# Tuning a minibinder against a Mesorhizobium protein

A tryptophan sits on one strand of the target, with both helices of a 73-residue minibinder resting against it. The target is an Immunity MXAN-0049 protein domain-containing protein from an unclassified Mesorhizobium.

Target sequence: MPADLMMHNSFFVSGKFREVVEKLEPGLHQFVPVELLWKDGSHAASYFWFYPCNRIDGMDREQTTHEFREKSGLWMNRPGGSYVVNLQRVGGRNVWIDPRMSGFDLPFVSETFKLAMSEAVSEASANTRWRRHSARPHSTHLGHLRQPAD

Starting binder: SLSPKERKELEQMLKEIEENLKRDEKETRELAKTRVALSSPSQSSENDAYAEFILKQNARIANEFKRRIKDEL

In silico complex, binder last:
């Protein structure tokens, strides 16, 4: 596995999440099993440390209302703007990082992925906010690592 | 040429990248210290190696973003 495909935005995900990713994109992404412990040594959670390996410049330049800075090649967020995914650029991929977005907390997911997750488990890994239009680099604490009570 | 508003916005992006990198580094190192169970018995060194790989890649990417933004400034 070339190391160059292992970019940042690591996430902790459930086994069901891993199952869906591997069914749709087998062998493409990295998962390391982890057990999280409280300070007293008791078990807190079991997850996989997920590293998505797709990098896709996937936002539509014409329909997106945030500003694309041509000189740097990066998106700059504007108040009230939205990102629109260009499906031709995404080309049937289901989980990816957009290298034009300098905030780098959240991968994008396809509608196919969202439907597969919904069918797999109702309470499955909602600890990551997955949207075709999501570009919010950062609202984040470890929200994508743990969801409260869900 | 950049307007004063555009310059301020680019400078804010640089600041956010630095803050995100620092937080990511702190959180990743804390997670690597968390006791973890892997499928194999030799768990601790594999977690440390994976954490260092993640940190190296995150720093490389953050530095590339900073370079691109600084080229505009």
């Amino acid at each position: 596995m070339p190391a160059d495909l292992m970019m940042h935005n690591s996430f902790f995900v459930s086994g069901k999440f891993r199952e869906v990713v591997e069914k749709l994109e087998p062998g493409l992404h990295q998962f390391v099993p982890v057990e999280l412990l409280w300070k007293d040594g008791s078990h807190a959670a079991s997850y996989f440390w997920f590293y998505p390996c797709n990098r896709i410049d996937g936002m539509d330049r014409e329909q997106t209302t945030h500003e694309f800075r041509e000189k740097s090649g990066l998106w700059m967020n504007r108040p009230g703007g939205s990102y629109v995914v260009n499906l031709q650029r995404v080309g049937g991929r289901n989980v990816w990082i957009d290298p034009r977005m300098s905030g780098f907390d959240l991968p994008f997911v396809s509608e196919t992925f969202k439907l597969a997750m919904s069918e797999a488990v109702s309470e499955a890994s909602a600890n990551t906010r997955w949207r075709r239009h999501s570009a919010r680099p950062h609202s984040t604490h470890l929200g994508h690592l743990r969801q409260p009570a869900d | 040429s950049l307007s004063p508003k555009e310059r301020k916005e680019l400078e804010q992006m640089l600041k956010e990248i630095e803050e995100n990198l620092k937080r990511d580094e702190k959180e990743t190192r804390e997670l690597a210290k968390t006791r973890v169970a892997l499928s194999s018995p030799s768990q601790s060194s594999e977690n440390d190696a994976y954490a260092e790989f993640i940190l190296k890649q995150n720093a490389r990417i953050a530095n590339e973003f900073k370079r691109r933004i600084k080229d505009e400034l």

Each step mutates the best design so far, the incumbent, and mutations carry forward only if they improve on it. Every structure and binding outcome here is a prediction, with no experiment behind it. Target residues are labelled as such, like that tryptophan, target W49; all others belong to the binder.

1. F65K is predicted to make the binder grip the target better. On helix 2, the phenylalanine lies against target L74, P99, M101 and S102. Lysine still touches target L74 and P99, and adds a hydrogen bond to the target M101 backbone and a salt bridge to target D105. A greasy stem with a charged tip seems to suit this mixed surface, and K65 joins the incumbent.

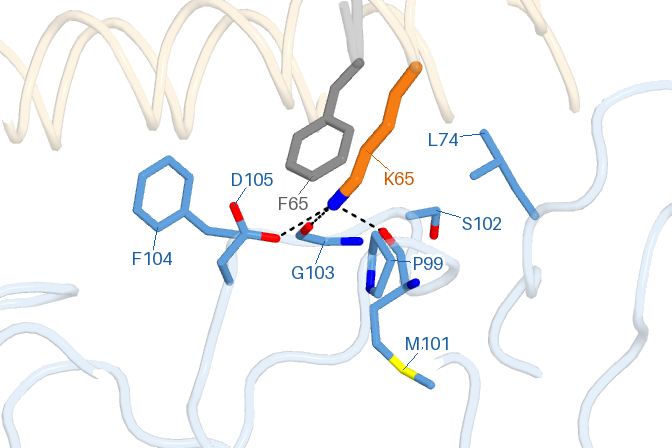
F65K beside target L74, P99, M101 and D105, with the old side chain gray, the new one orange and target residues blue. These views use one predicted model apiece and draw its polar contacts as dashes; the text follows the consensus of the predictions, so the two can differ.

2. By the model's reckoning, L38Y+I69F is a far weaker binder than the incumbent. L38 on helix 1 only grazes target E35 and L37, while I69 on helix 2 rests on target L74. The variant cannot be placed reliably, so crowding by the larger rings is only a guess.

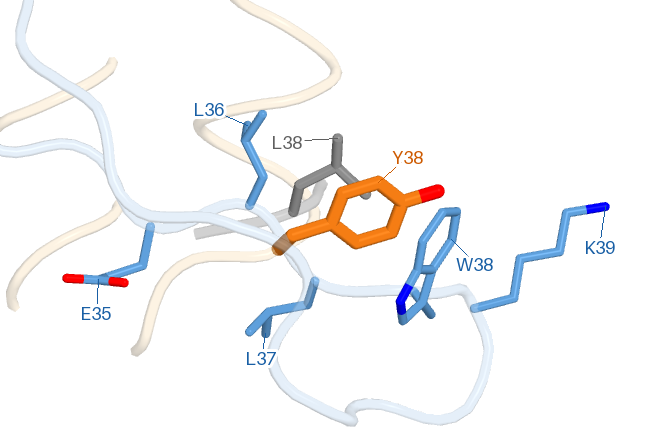
L38Y near target E35, L36, L37, W38 and K39.

3. With L38K+A51R, predicted affinity holds. Position 38 stays at the fringe, brushing target E35, and arginine on helix 2 touches target W49 as alanine did. Y50 loses its hydrogen bonds to the target backbone at no evident net cost. A tie leaves the incumbent in place.

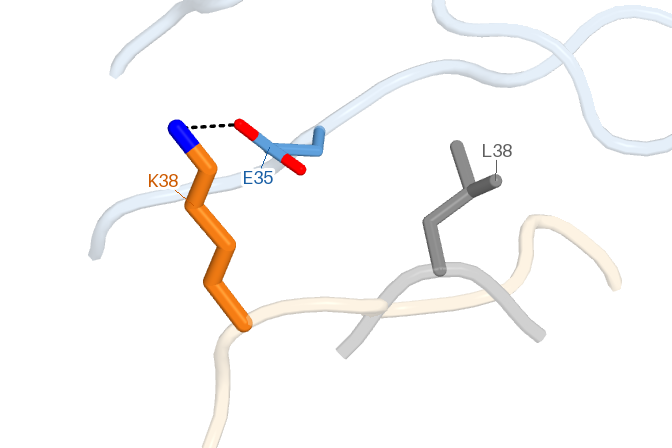
L38K beside target E35, with the old binder laid onto the new pose.

4. As for I61R, the modelled binder ends up binding about as well as before. The helix 2 isoleucine leans on target R55. Arginine gains a hydrogen bond to target Y51 and a salt bridge to target D105, but puts its positive charge near target R55. Attraction and repulsion may cancel, and I61 stays.

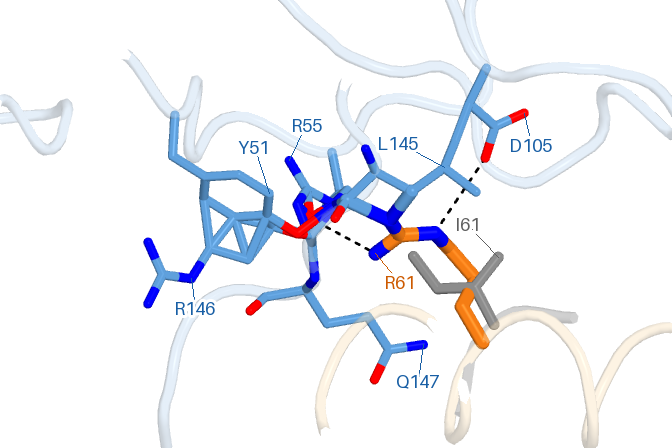
I61R among target Y51, R55 and D105.

5. D24K+R35L makes the design bind far better in the prediction. Both sit on helix 1. Where aspartate skims target N9, lysine forms a salt bridge with target D105. Where arginine hardly reaches target F12 and V34, leucine settles against both and against target W49. Charge pairing and hydrophobic burial could each help, but their shares cannot be separated. Both mutations carry forward.

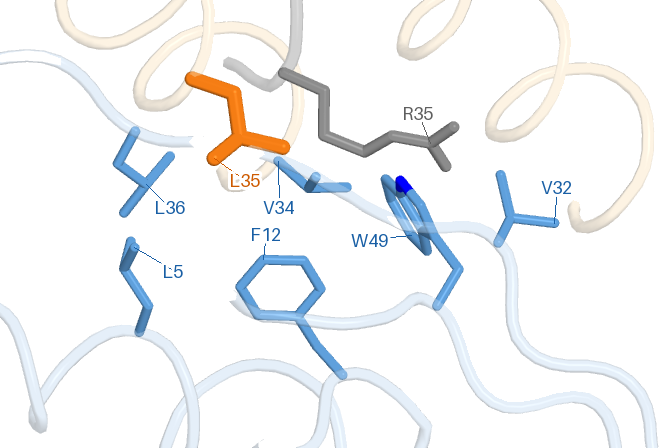
R35L beside target F12, V34 and W49.

6. The model rates Y50L+E72Y, both on helix 2, far weaker than the incumbent. Leucine keeps the tyrosine's contacts with target V32 and W49. Position 72 changes more: its salt bridge to target R69 and hydrogen bonds to target S72 vanish, leaving a ring against target K71. E9 also loses its salt bridge to target R78. The polar losses are plausible culprits, though neither mutation is tested alone.

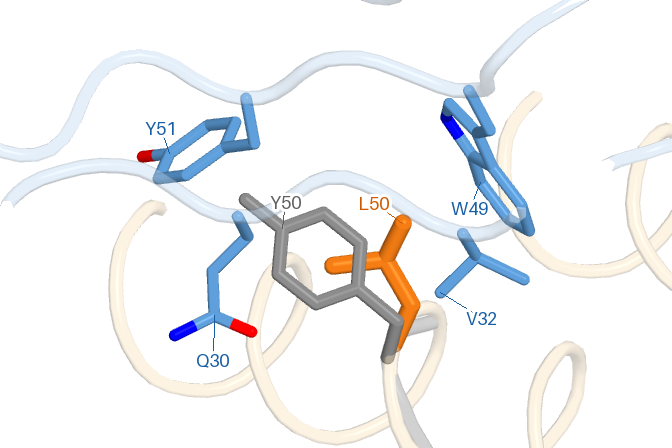
Y50L among target Q30, V32, W49 and Y51, with the old binder laid onto the new pose.

7. As a result of K24Y+L35D, computed affinity falls sharply. Position 24 trades its salt bridge with target D105 for contact with target H8. Aspartate at 35 abandons target F12, V34 and W49, probably because a carboxylate is costly to bury among nonpolar side chains. K24 and L35 remain.

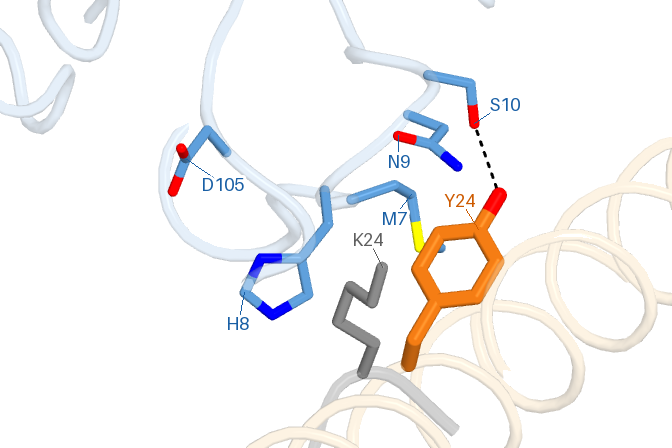
K24Y near target H8, N9 and D105.

8. With I69V+E72R, the binder is expected to end up binding far worse. No trustworthy pose emerges, so only the old contacts offer clues. Valine shortens the side chain that meets target L74, and arginine puts a positive charge where glutamate paired with target R69.

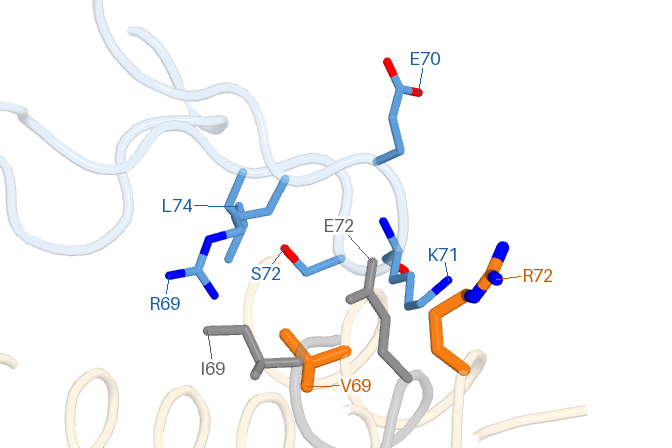
I69V+E72R beside target R69, K71, S72 and L74.

9. R68E+I69Y is predicted to make binding far worse. R68 on helix 2 touches target S72 and lies near target R100, so reversing its charge looks attractive on paper. Tyrosine, however, may be too bulky for isoleucine's place against target L74. The variant has no dependable pose, which leaves the cause open.

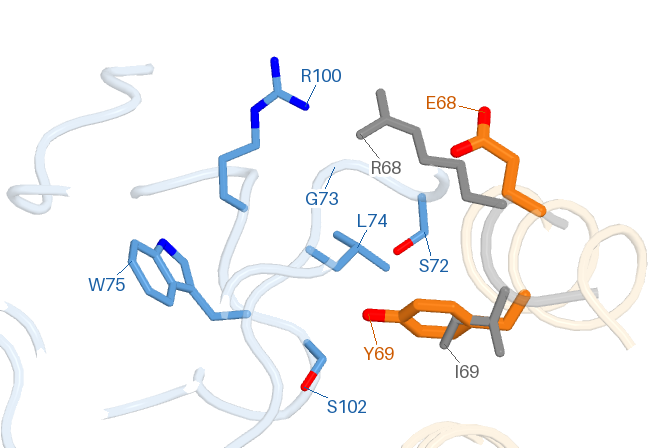
R68E+I69Y near target S72, L74 and R100, with the variant laid onto the earlier design's pose.

10. In the model's estimate, L10Y+K65R is a weaker binder than the incumbent. L10 on helix 1 scarcely meets target R69, whereas tyrosine lies against target R69 and S72. Arginine extends lysine's backbone hydrogen bonding from target M101 to target D98 and F104. Although E72 loses its packing against target R69, these mostly richer contacts do not explain the decline.

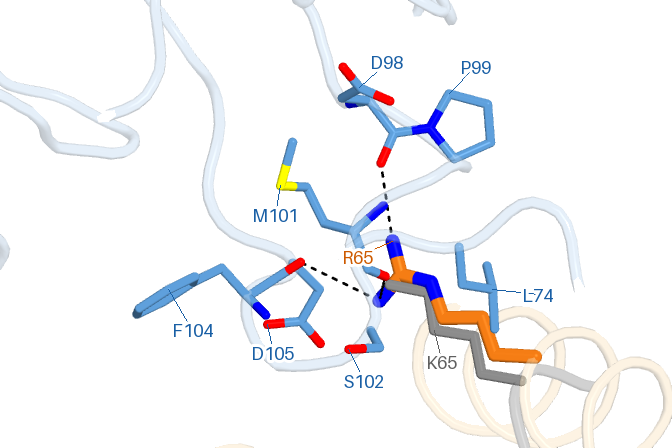
K65R among target L74, D98, M101 and F104.

11. After N20D+L35M, modelled affinity is about level. Position 20 on helix 1 moves its hydrogen bond from the backbone of target G103 to that of target F104. Methionine covers target F12, V34 and W49 just as leucine does, suggesting that this patch accepts either nonpolar chain. Neither mutation is kept.

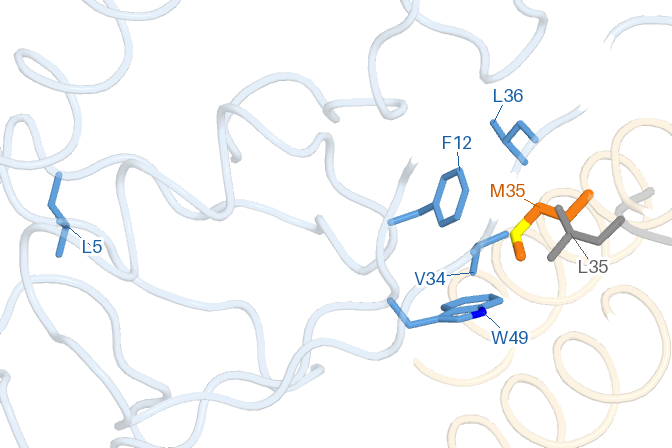
L35M beside target F12, V34 and W49.

12. As for N20Y+R68T, predicted binding ends up much as before. Tyrosine spreads over target G103, F104 and D105, swapping a backbone hydrogen bond for one to target D105. Threonine still touches target S72 and removes the like charge near target R100. Losses elsewhere, including a hydrogen bond from E72 to target S72, may offset these gains. The incumbent stands.

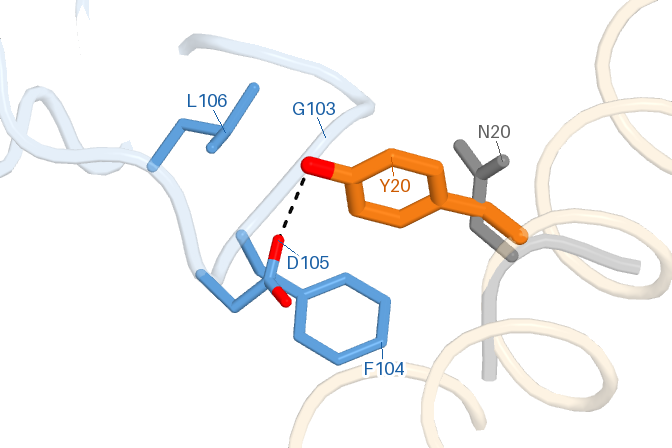
N20Y beside target G103, F104 and D105.

13. E9R+S39E makes the design bind worse, according to the model. On helix 1, position 9 stays against target M76 but switches its salt bridge from target R78 to target E67. Loop position 39 goes from glancing contact to a hydrogen bond with the target E35 backbone, while neighboring L38 loses its backbone pairing with target L37. The new bonds may be worth less than the old.

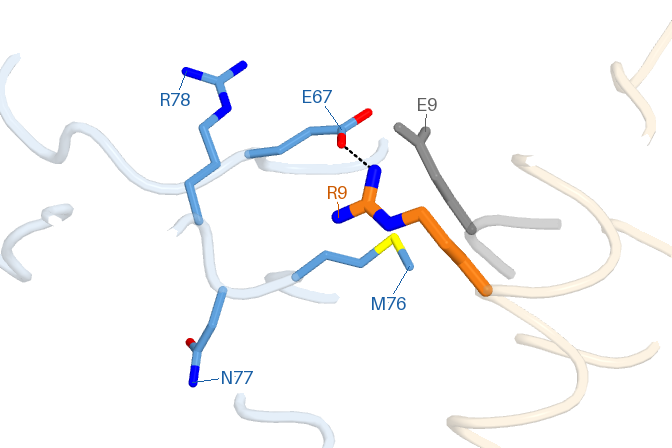
E9R among target E67, M76 and R78.

14. By the model's reckoning, E6L+E72K is far weaker than the incumbent. E6 on helix 1 only brushes target R69, while E72 forms a salt bridge with it. The variant's placement is too uncertain to read, but removing both acids and adding a lysine plausibly turns attraction into repulsion.

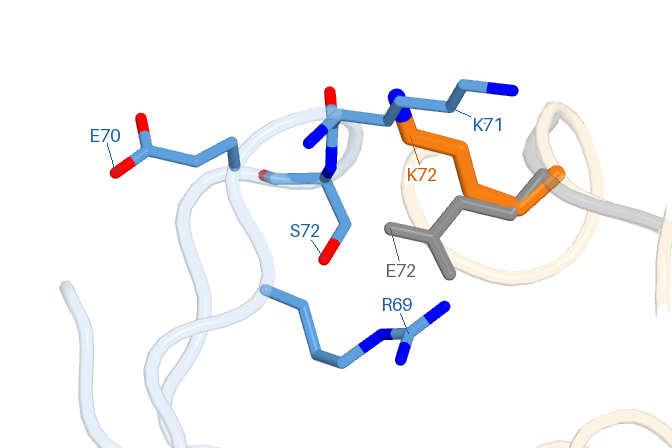
E72K near target R69, K71 and S72, with the variant laid onto the earlier design's pose.

15. As a result of L31S+E72K, expected affinity decreases. Serine on helix 1 retains leucine's contacts with target F12 and W49 and adds hydrogen bonds to target S10 and the target M7 backbone. Lysine gives up glutamate's bonds to target R69 and S72. The binder shifts, and E9 parts from target M76 and R78. Position 72 is again a likely contributor.

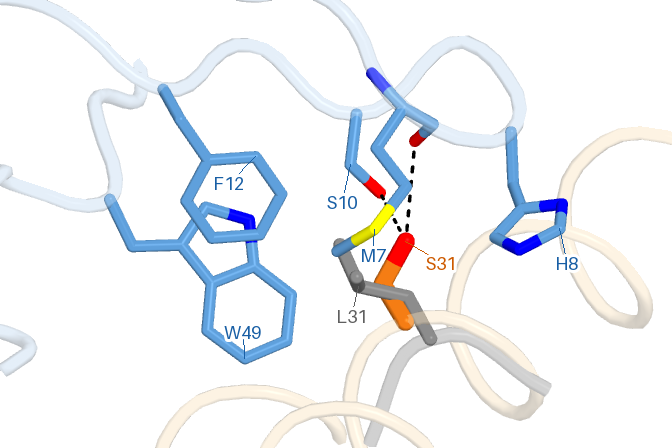
L31S among target M7, S10, F12 and W49, with the old binder laid onto the new pose.

16. With K24Q+N47D, the modelled binder ends up binding worse. Glutamine reduces the salt bridge with target D105 to a hydrogen bond. On helix 2, aspartate loses asparagine's contact with target V34 and only skirts target V32 and W49. Either the lost charge pair or an acid beside nonpolar surface could be responsible.

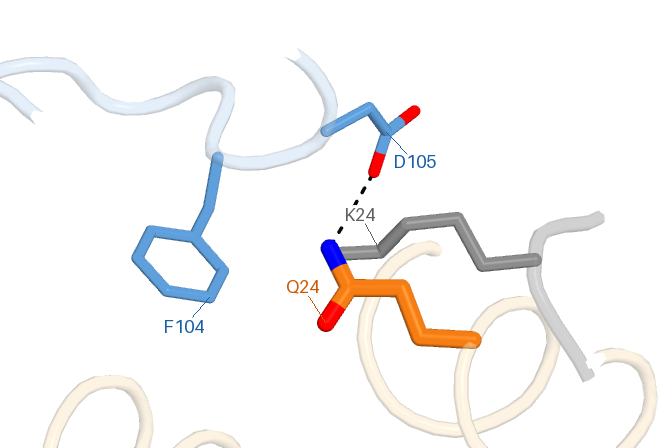
K24Q beside target F104 and D105.

17. N47I+Y50F is predicted to make the binder hold the target better. Isoleucine keeps asparagine's contact with target V34 and also reaches target W49. Phenylalanine stays on target V32 and W49 and adds target Q30 and Y51. Both mutations remove polar groups from a largely hydrophobic contact, which may outweigh the hydrogen bonds that N20 and E72 lose to the target backbone. The pair enters the incumbent.

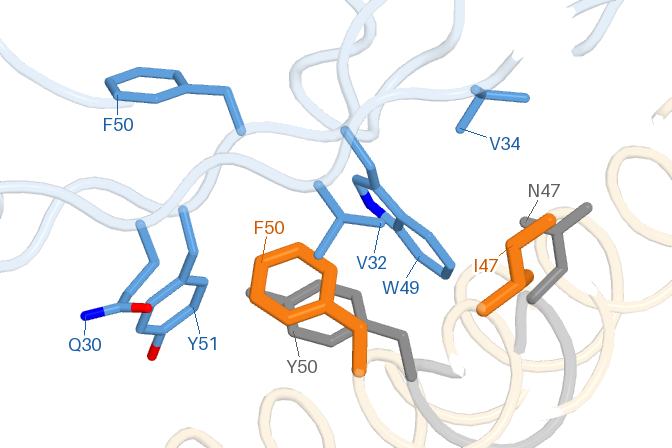
N47I+Y50F among target Q30, V32, V34, W49 and Y51.

18. The model judges R23H about as good a binder as the incumbent. The helix 1 arginine has a salt bridge to target D105, whereas histidine makes no lasting target contact. K24 and K65 each pick up a salt bridge to that aspartate, which may compensate. R23 stays.

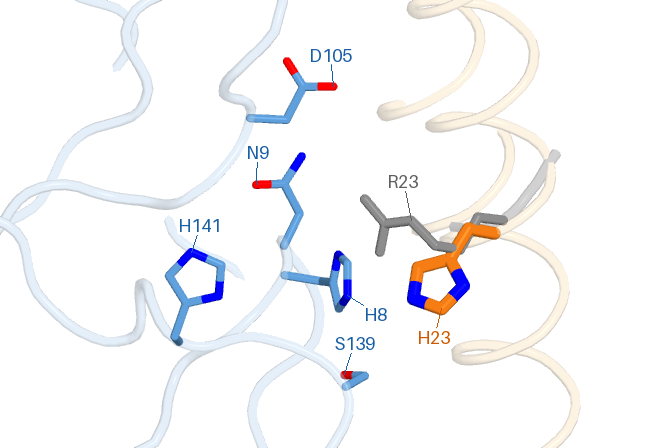
R23H near target H8, N9 and D105.

The best design overall comes from step 17. It carries D24K+R35L+N47I+Y50F+F65K, has a confidently modelled interface and is predicted to bind far better than the start.

Final binder: SLSPKERKELEQMLKEIEENLKRKEKETRELAKTLVALSSPSQSSEIDAFAEFILKQNARIANEKKRRIKDEL

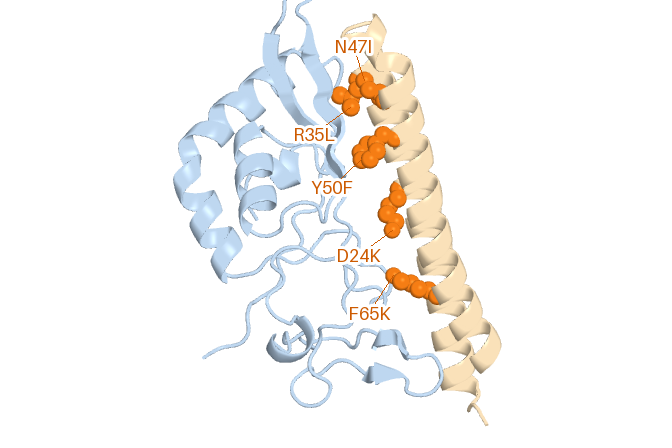
The final complex, with the target pale blue, the binder pale orange and side chains that differ from the start as orange spheres.

What does this target want? The predictions favor nonpolar cover for the patch around target W49, including target F12, V32, V34 and Y51. That means leucine or methionine at binder position 35, and isoleucine at 47 together with phenylalanine at 50, supported by L31 and I54. Variants with aspartate at 35 or 47 fare worse, though each carries a second mutation.

Along the target loop from P99 to D105, the predictions favor lysines at binder positions 24 and 65, the latter being the only gain traced to a single mutation. Another positive charge at 61 brings no net benefit, and positions 20 and 23 tolerate the changes tried.

Near the binder's C terminus, they favor keeping E72 against target R69 and S72, and I69 against target L74. Every variant with tyrosine, arginine or lysine at 72, or with phenylalanine, tyrosine or valine at 69, loses predicted affinity. Those mutations always come with a partner, but the recurring pattern argues for avoiding them and keeping an acid at 72 and isoleucine at 69.